# A helical minibinder against a Hint domain

The binder covers a stretch of β-strands and neighbouring loops on a Hedgehog/Intein (Hint) domain-containing protein from Alphaproteobacteria. Acidic side chains line the strands alongside histidines and a tyrosine, while the loops contribute serines, a methionine and an arginine. The binder has 63 residues and forms two helices joined by a loop.

Target sequence: MKRSSRASMRHLGVLRGDGTLRCHDVVLGSARYEIDGYCTRPGEVIGSGEICMAPAELATAVGRRDLELTTEDGRVLALRFSGSRFDSRASTAHADILAGLPAEDEWRR

Starting binder: SEEELEARLNFIFRLIRRLLRILMEPGELTEEDERRVFRLIRMIFEAIEEFIRLRREAEEEEQ

Co-folded model of the target and the binder:
């Protein structure tokens, strides 16, 4: 463990599936997601992972704000893509989840 | 349990895969990509340490 981080980061699980990515109610495309959740302290859940989309659709989404992913089971995740890539052929991008993750006790279903 | 240990190992492999994806992209890393790489490396080591600790605890309970 690194000394500067006294709080343990506990892995809660993974959200995996096929969903729909939107910006302001405009569908940008179908998205396959793989998002890991973590607990940094009691009650605090954060998440990040990867989003896979057709390259043309991903290219229109990277850099936008106010993105929402609707998961396979209907959960709405606010997210942003992180990292800058100037590669319109990419089909995978890293995302940080801003809101909508399951609560700490909901991950092991 | 064996299922919990397997899940933690799978998590480690996911982190490694994500790290490799960043590193194998052509071109120079951006500052944000460098921060992601550093964060992923730290998370991988922390996850490995936790996996080893839990495995050792499980073995001690069986003895």
């Amino acid at each position: 463990m690194k000394r500067s981080s006294r709080a343990s980061m506990r892995h809660l699980g993974v959200l995996r599936g096929d969903g729909t990515l939107r910006c302001h109610d405009v569908v940008l495309g179908s998205a396959r997601y793989e998002i890991d959740g973590y607990c940094t302290r009691p009650g605090e859940v954060i998440g990040s992972g990867e989003i896979c989309m057709a390259p043309a659709e991903l290219a229109t989404a990277v850099g936008r704000r106010d993105l929402e992913l609707t998961t396979e089971d209907g959960r709405v995740l606010a997210l942003r893509f992180s990292g800058s890539r100037f590669d319109s052929r990419a089909s995978t991008a890293h995302a940080d989840i801003l809101a909508g993750l399951p609560a700490e006790d909901e991950w092991r279903r | 349990s064996e299922e919990e240990l397997e899940a933690r190992l799978n998590f480690i492999f996911r982190l490694i895969r994500r790290l490799l994806r960043i590193l194998m992209e052509p071109g120079e890393l951006t500052e944000e990509d460098e921060r992601r790489v550093f964060r992923l490396i730290r998370m991988i080591f922390e996850a490995i340490e936790e996996f080893i600790r839990l495995r050792r605890e499980a073995e001690e309970e069986e003895q």

Every structure and binding outcome here comes from computation rather than experiment. Substitutions are always in the binder, and each variant is compared with the baseline, the best design up to that point.

## 1. R18N+I22L

In binder helix 1, R18 forms salt bridges with target E34 and D36 and rests against target E50, while I22 grazes target R85. The pair is classed as strongly affinity-reducing in the prediction.

No reliable pose emerges. Losing a positive charge among three acids is a plausible cause, though the two substitutions are not tested separately.

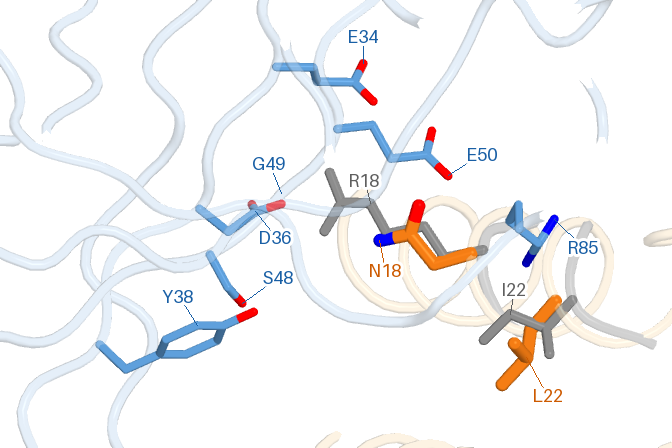
R18N+I22L laid onto the earlier pose near target E34, D36, E50 and R85, with old side chains gray, new ones orange and target residues blue. Here and below, any dashes link polar atoms that lie close in one sampled model; the text follows the consensus of the predictions, so the two can differ.

## 2. R18I+E25I

Binder R18 again gives up its salt bridges, this time together with E25, a loop residue that pairs with target R85. The combination is predicted to hurt binding.

The binder's placement becomes uncertain. Isoleucine cannot replace either ionic contact, and the loss of R18 is what this variant shares with the previous one.

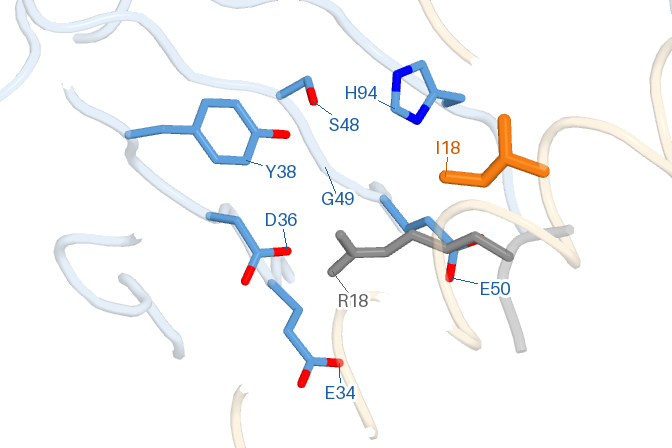
R18I beside target E34, D36 and E50.

## 3. E25A

Here binder E25, which lies against target R85 and forms a salt bridge with it, changes alone. Alanine is expected to raise affinity.

The backbone of A25 now hydrogen-bonds to target R85. A smaller side chain may let that arginine approach the loop's main chain, and the salt bridge appears dispensable. E25A enters the baseline.

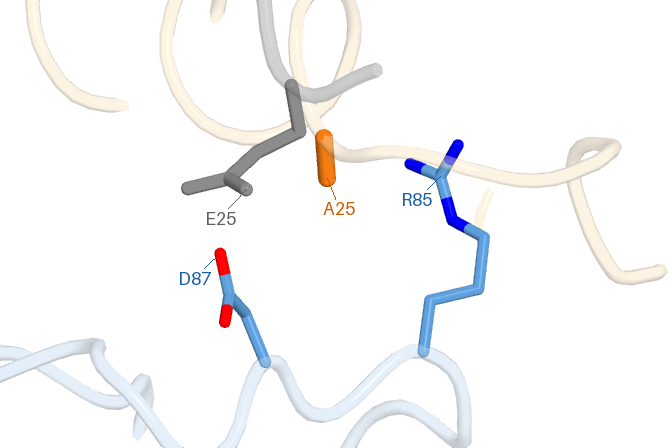
E25A near target R85 and D87.

## 4. R21Q

Binder R21, in helix 1, lies against target E50 and T92 and forms a salt bridge with the glutamate. Glutamine gives a large predicted loss of affinity.

The complex has no dependable pose. Glutamine is polar but shorter and neutral, which suggests that this site needs arginine's charge, its reach or both.

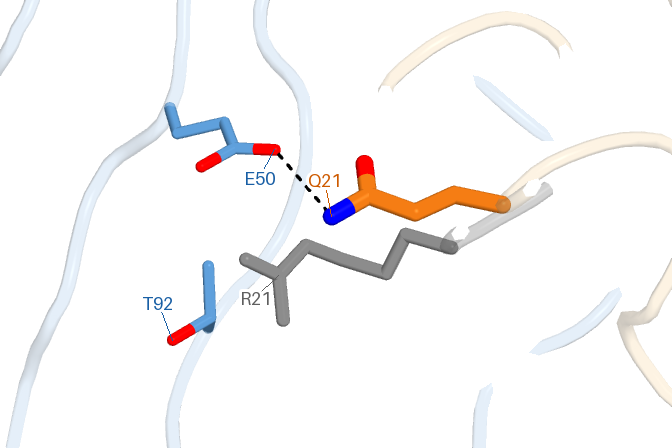
R21Q beside target E50 and T92.

## 5. R14E

Binder R14, also in helix 1, contacts target V14 and E34 and pairs with target D36, but sits close to the like-charged target R16. The charge reversal is classed as strongly affinity-reducing in the model.

No convincing pose results. Glutamate might suit target R16, but repulsion from the two target acids probably outweighs that.

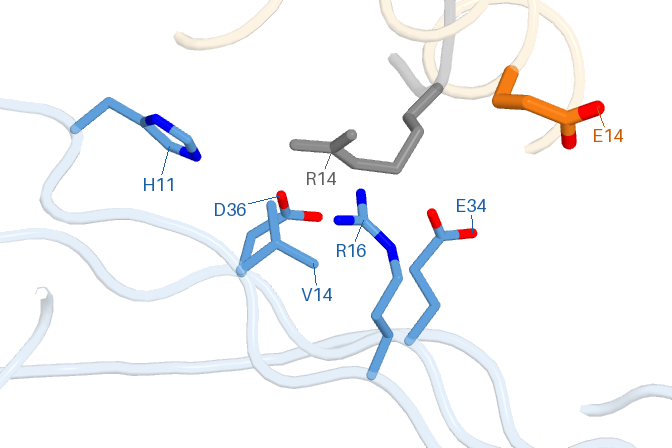
R14E among target H11, V14, R16, E34 and D36.

## 6. R14D

Next, a shorter acid replaces the same binder arginine, the partner of target D36. It is predicted to hurt binding badly.

The pose is again unresolved. With both acids giving the same result, negative charge looks like a greater problem here than side-chain length.

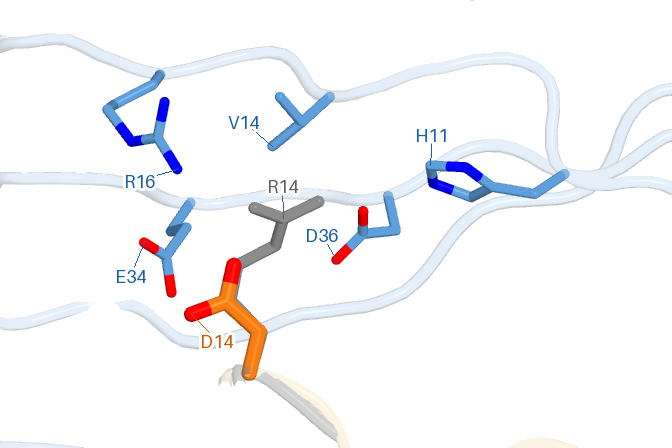
R14D laid onto the earlier pose near target R16, E34 and D36.

## 7. E28Y+E46S

Binder E28 in the loop brushes target R85, and E46 in helix 2 brushes target A7. Together the substitutions are expected to lower affinity.

Y28 finds no lasting partner, while S46 hydrogen-bonds to the backbone of target M9. The contacts do not explain the decline, and neither substitution can be singled out.

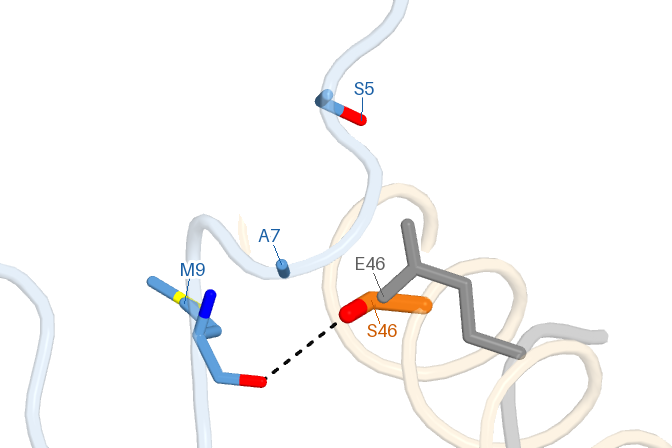
E46S near target S5, A7 and M9.

## 8. G27T

Binder G27 sits in the loop, where its backbone hydrogen-bonds to target R85. Threonine brings a large predicted loss of affinity.

The binder can no longer be placed with confidence. Glycine allows backbone angles that a β-branched residue resists, so threonine may distort the turn that meets target R85.

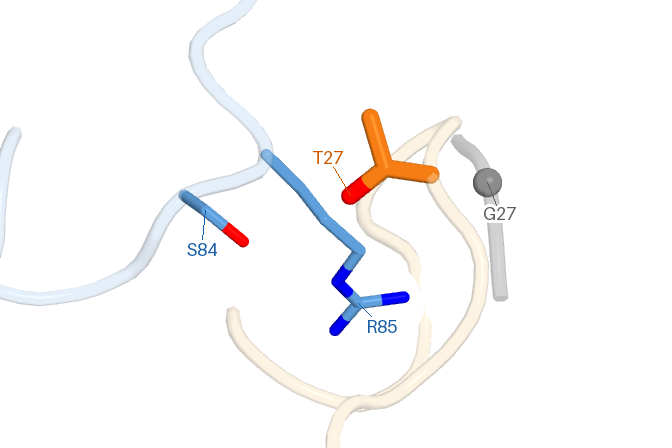
G27T laid onto the earlier pose beside target S84 and R85.

## 9. P26T

The neighbouring binder residue, P26, makes only glancing contact with target R85. The computed classification for threonine is affinity-reducing.

T26 is just as peripheral, but other contacts shift: binder D33 loses its salt bridge with target R85 and gains contact with target G83, and binder R14 leaves target V14. Proline may matter mainly by holding the loop in shape.

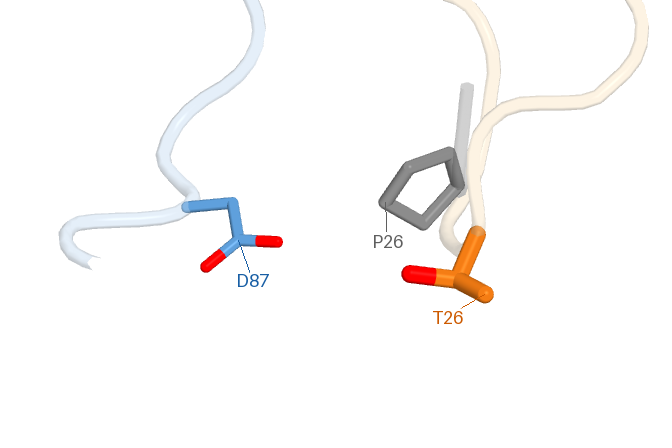
P26T near target D87.

## 10. R36L

Binder R36, in helix 2, lies against target H94 and hydrogen-bonds to it. Leucine is predicted to help binding greatly.

L36 nestles against target S82 and H94. Elsewhere, binder F11 trades target Y38 for M9, and binder P26 reaches target D87. A compact nonpolar group probably covers the histidine ring without the cost of partly burying a charge. R36L joins the baseline.

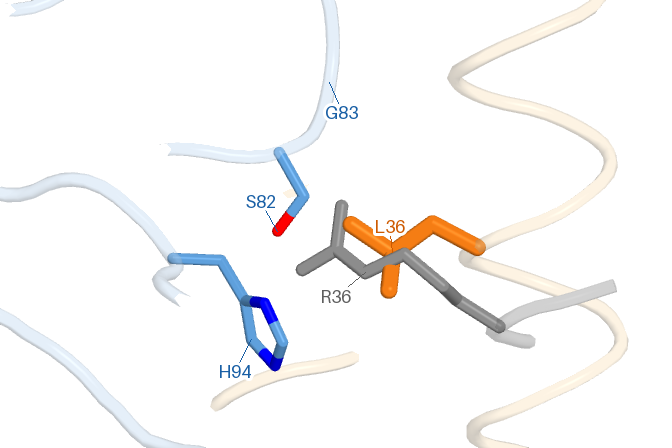
R36L beside target S82, G83 and H94.

## 11. R8Q+D33E

Binder R8, in helix 1, touches target H11. Binder D33, in helix 2, hydrogen-bonds to the backbone of target S84 and pairs with target R85. The two substitutions are expected to raise affinity.

Q8 hydrogen-bonds to the backbone of target M9 and H11. E33 keeps the salt bridge and contacts target G83 in place of S84. Binder R14 and R21 gain hydrogen bonds to target H11 and the target T92 backbone, respectively, while binder I22 and A25 lose their backbone bonds to target R85. The amide's backbone pairing or the acid's longer reach could each contribute, and both are carried forward.

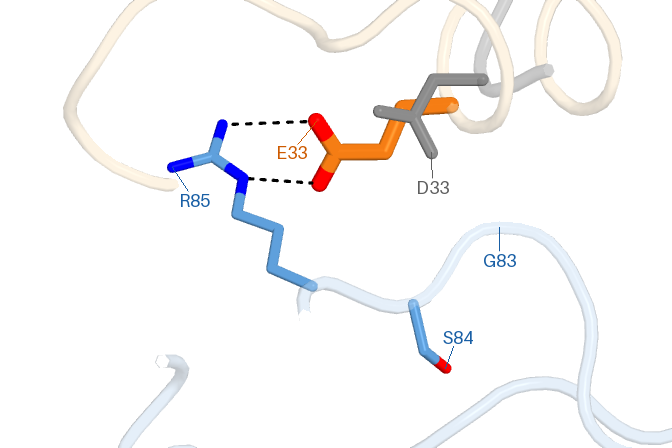
D33E beside target G83, S84 and R85.

## 12. E50V

Binder E50, in helix 2, lies along target S8, M9 and R10 and forms a salt bridge with the arginine. Valine gives roughly equal predicted affinity.

V50 touches the same three residues without the salt bridge, and binder R53 is no longer close to the like-charged target R10. These effects may cancel, or the ion pair may add little. The baseline keeps glutamate.

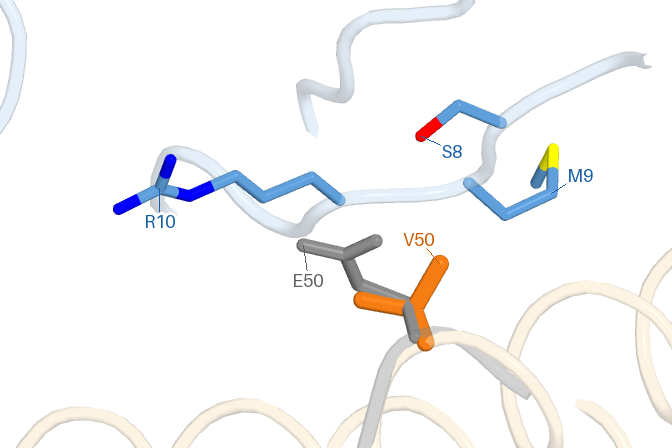
E50V against target S8, M9 and R10.

## 13. E33D+L36Q

Binder E33 contacts target G83 and pairs with target R85, while binder L36 covers target G83 and H94. The model classes the double substitution as affinity-reducing.

D33 keeps the salt bridge and regains its bond to the target S84 backbone, and Q36 hydrogen-bonds to target H94. Binder R21 loses its bond to target T92. A polar group may serve position 36 less well than leucine, but the shorter acid could also be responsible.

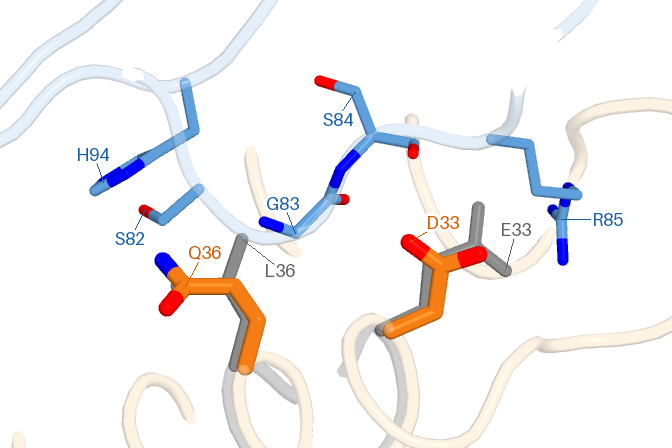
E33D+L36Q near target G83, S84, R85 and H94.

## 14. L29F

Binder L29, in the loop, only skims target R85. Phenylalanine is predicted to make little difference to binding.

F29 remains marginal, so the larger ring seems to find nothing to cover. Elsewhere, binder E49 pairs with target R6, and binder R39 approaches the like-charged target R80. The baseline is unchanged.

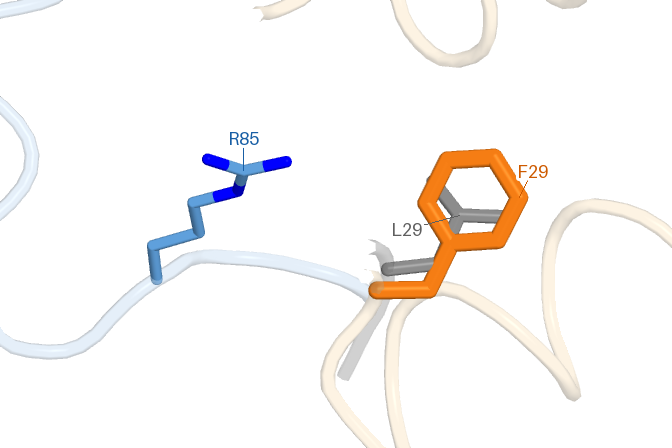
L29F near target R85.

## 15. E32S

Binder E32, in helix 2, lightly touches target G83 and S84 in the current baseline. Serine is expected to leave affinity about intact.

S32 makes the same faint contacts, suggesting that this edge position needs neither length nor charge. It is not carried forward.

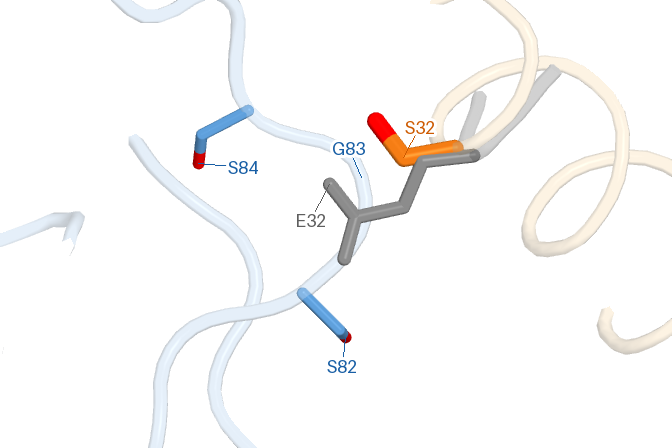
E32S near target S82, G83 and S84.

## 16. R21W+T30D

Binder R21 now has a salt bridge with target E50 and a hydrogen bond to the target T92 backbone. Binder T30, in the loop, grazes target R85. The pair gives a predicted loss of affinity.

Neither new residue holds a consistent contact with the target. Since R21Q alone also lowers predicted affinity, removing the arginine is the likelier cause, though T30D may contribute.

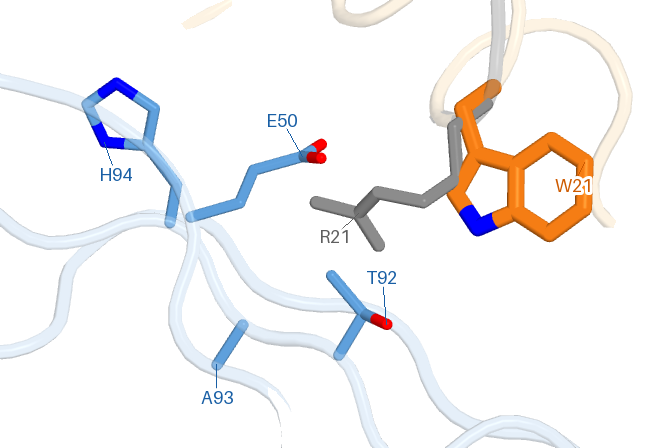
R21W near target E50, T92, A93 and H94.

## 17. L36E

Binder L36 rests against target G83 and H94. Glutamate is classed as strongly affinity-reducing in the prediction.

E36 sits close to the like-charged target D96. Helix 1 contacts also rearrange: binder R18 reaches target S82 and H94, while binder R14 loses target H11 and E34. Repulsion and the loss of nonpolar contact probably combine to unsettle the interface.

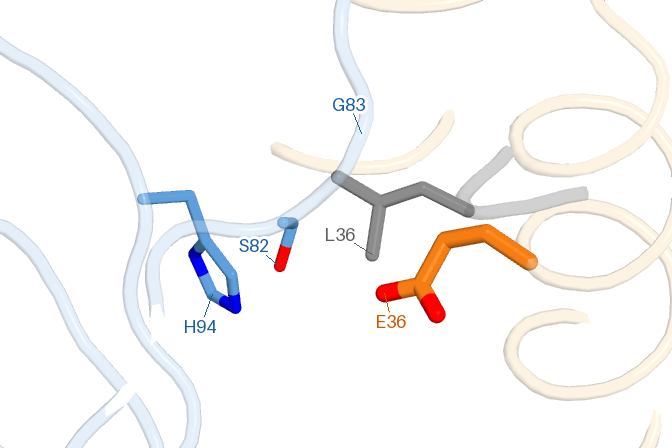
L36E beside target S82, G83 and H94.

## The resulting design

The best design is variant 11, which carries R8Q+E25A+D33E+R36L. It is predicted to bind far better than the starting design, and its interface is modelled with confidence.

Final binder: SEEELEAQLNFIFRLIRRLLRILMAPGELTEEEERLVFRLIRMIFEAIEEFIRLRREAEEEEQ

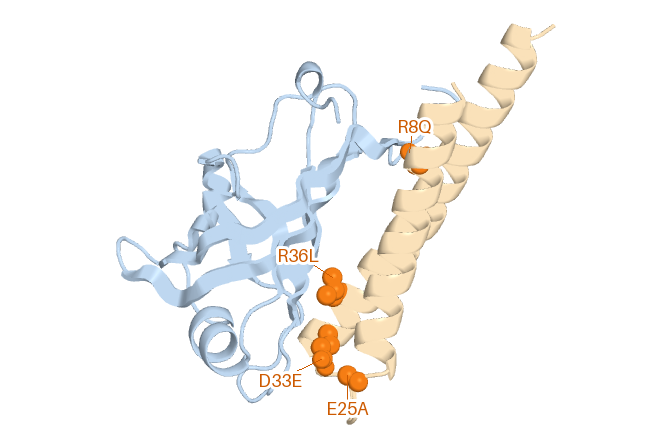
The final complex, with the target pale blue, the binder pale orange and side chains that differ from the start shown as orange spheres.

## What this target wants

The predictions favor arginines along binder helix 1, facing the acidic strands. Binder R14 pairs with target D36, R17 with target E34, R18 with both, and R21 with target E50. Every variant that removes R14, R18 or R21 lowers predicted affinity, although R18 is only changed alongside another residue and R17 is untested.

They also favor a nonpolar side chain at binder position 36, where leucine against target H94 outperforms both arginine and glutamate. Binder F11 and M43 supply further nonpolar contact with target M9 and Y38, but neither is varied.

Around target R85, the preferred arrangement is a binder loop that offers backbone hydrogen bonds, with A25, P26 and G27 in place and a salt bridge from E33 nearby. That glutamate is favored together with Q8, whose amide meets the target backbone. Binder positions 29, 32 and 50 tolerate the replacements tried.

The changes to avoid, according to the models, are acids at binder positions 14 and 36, loss of charge at 18 or 21, and threonine in place of the loop's proline or glycine.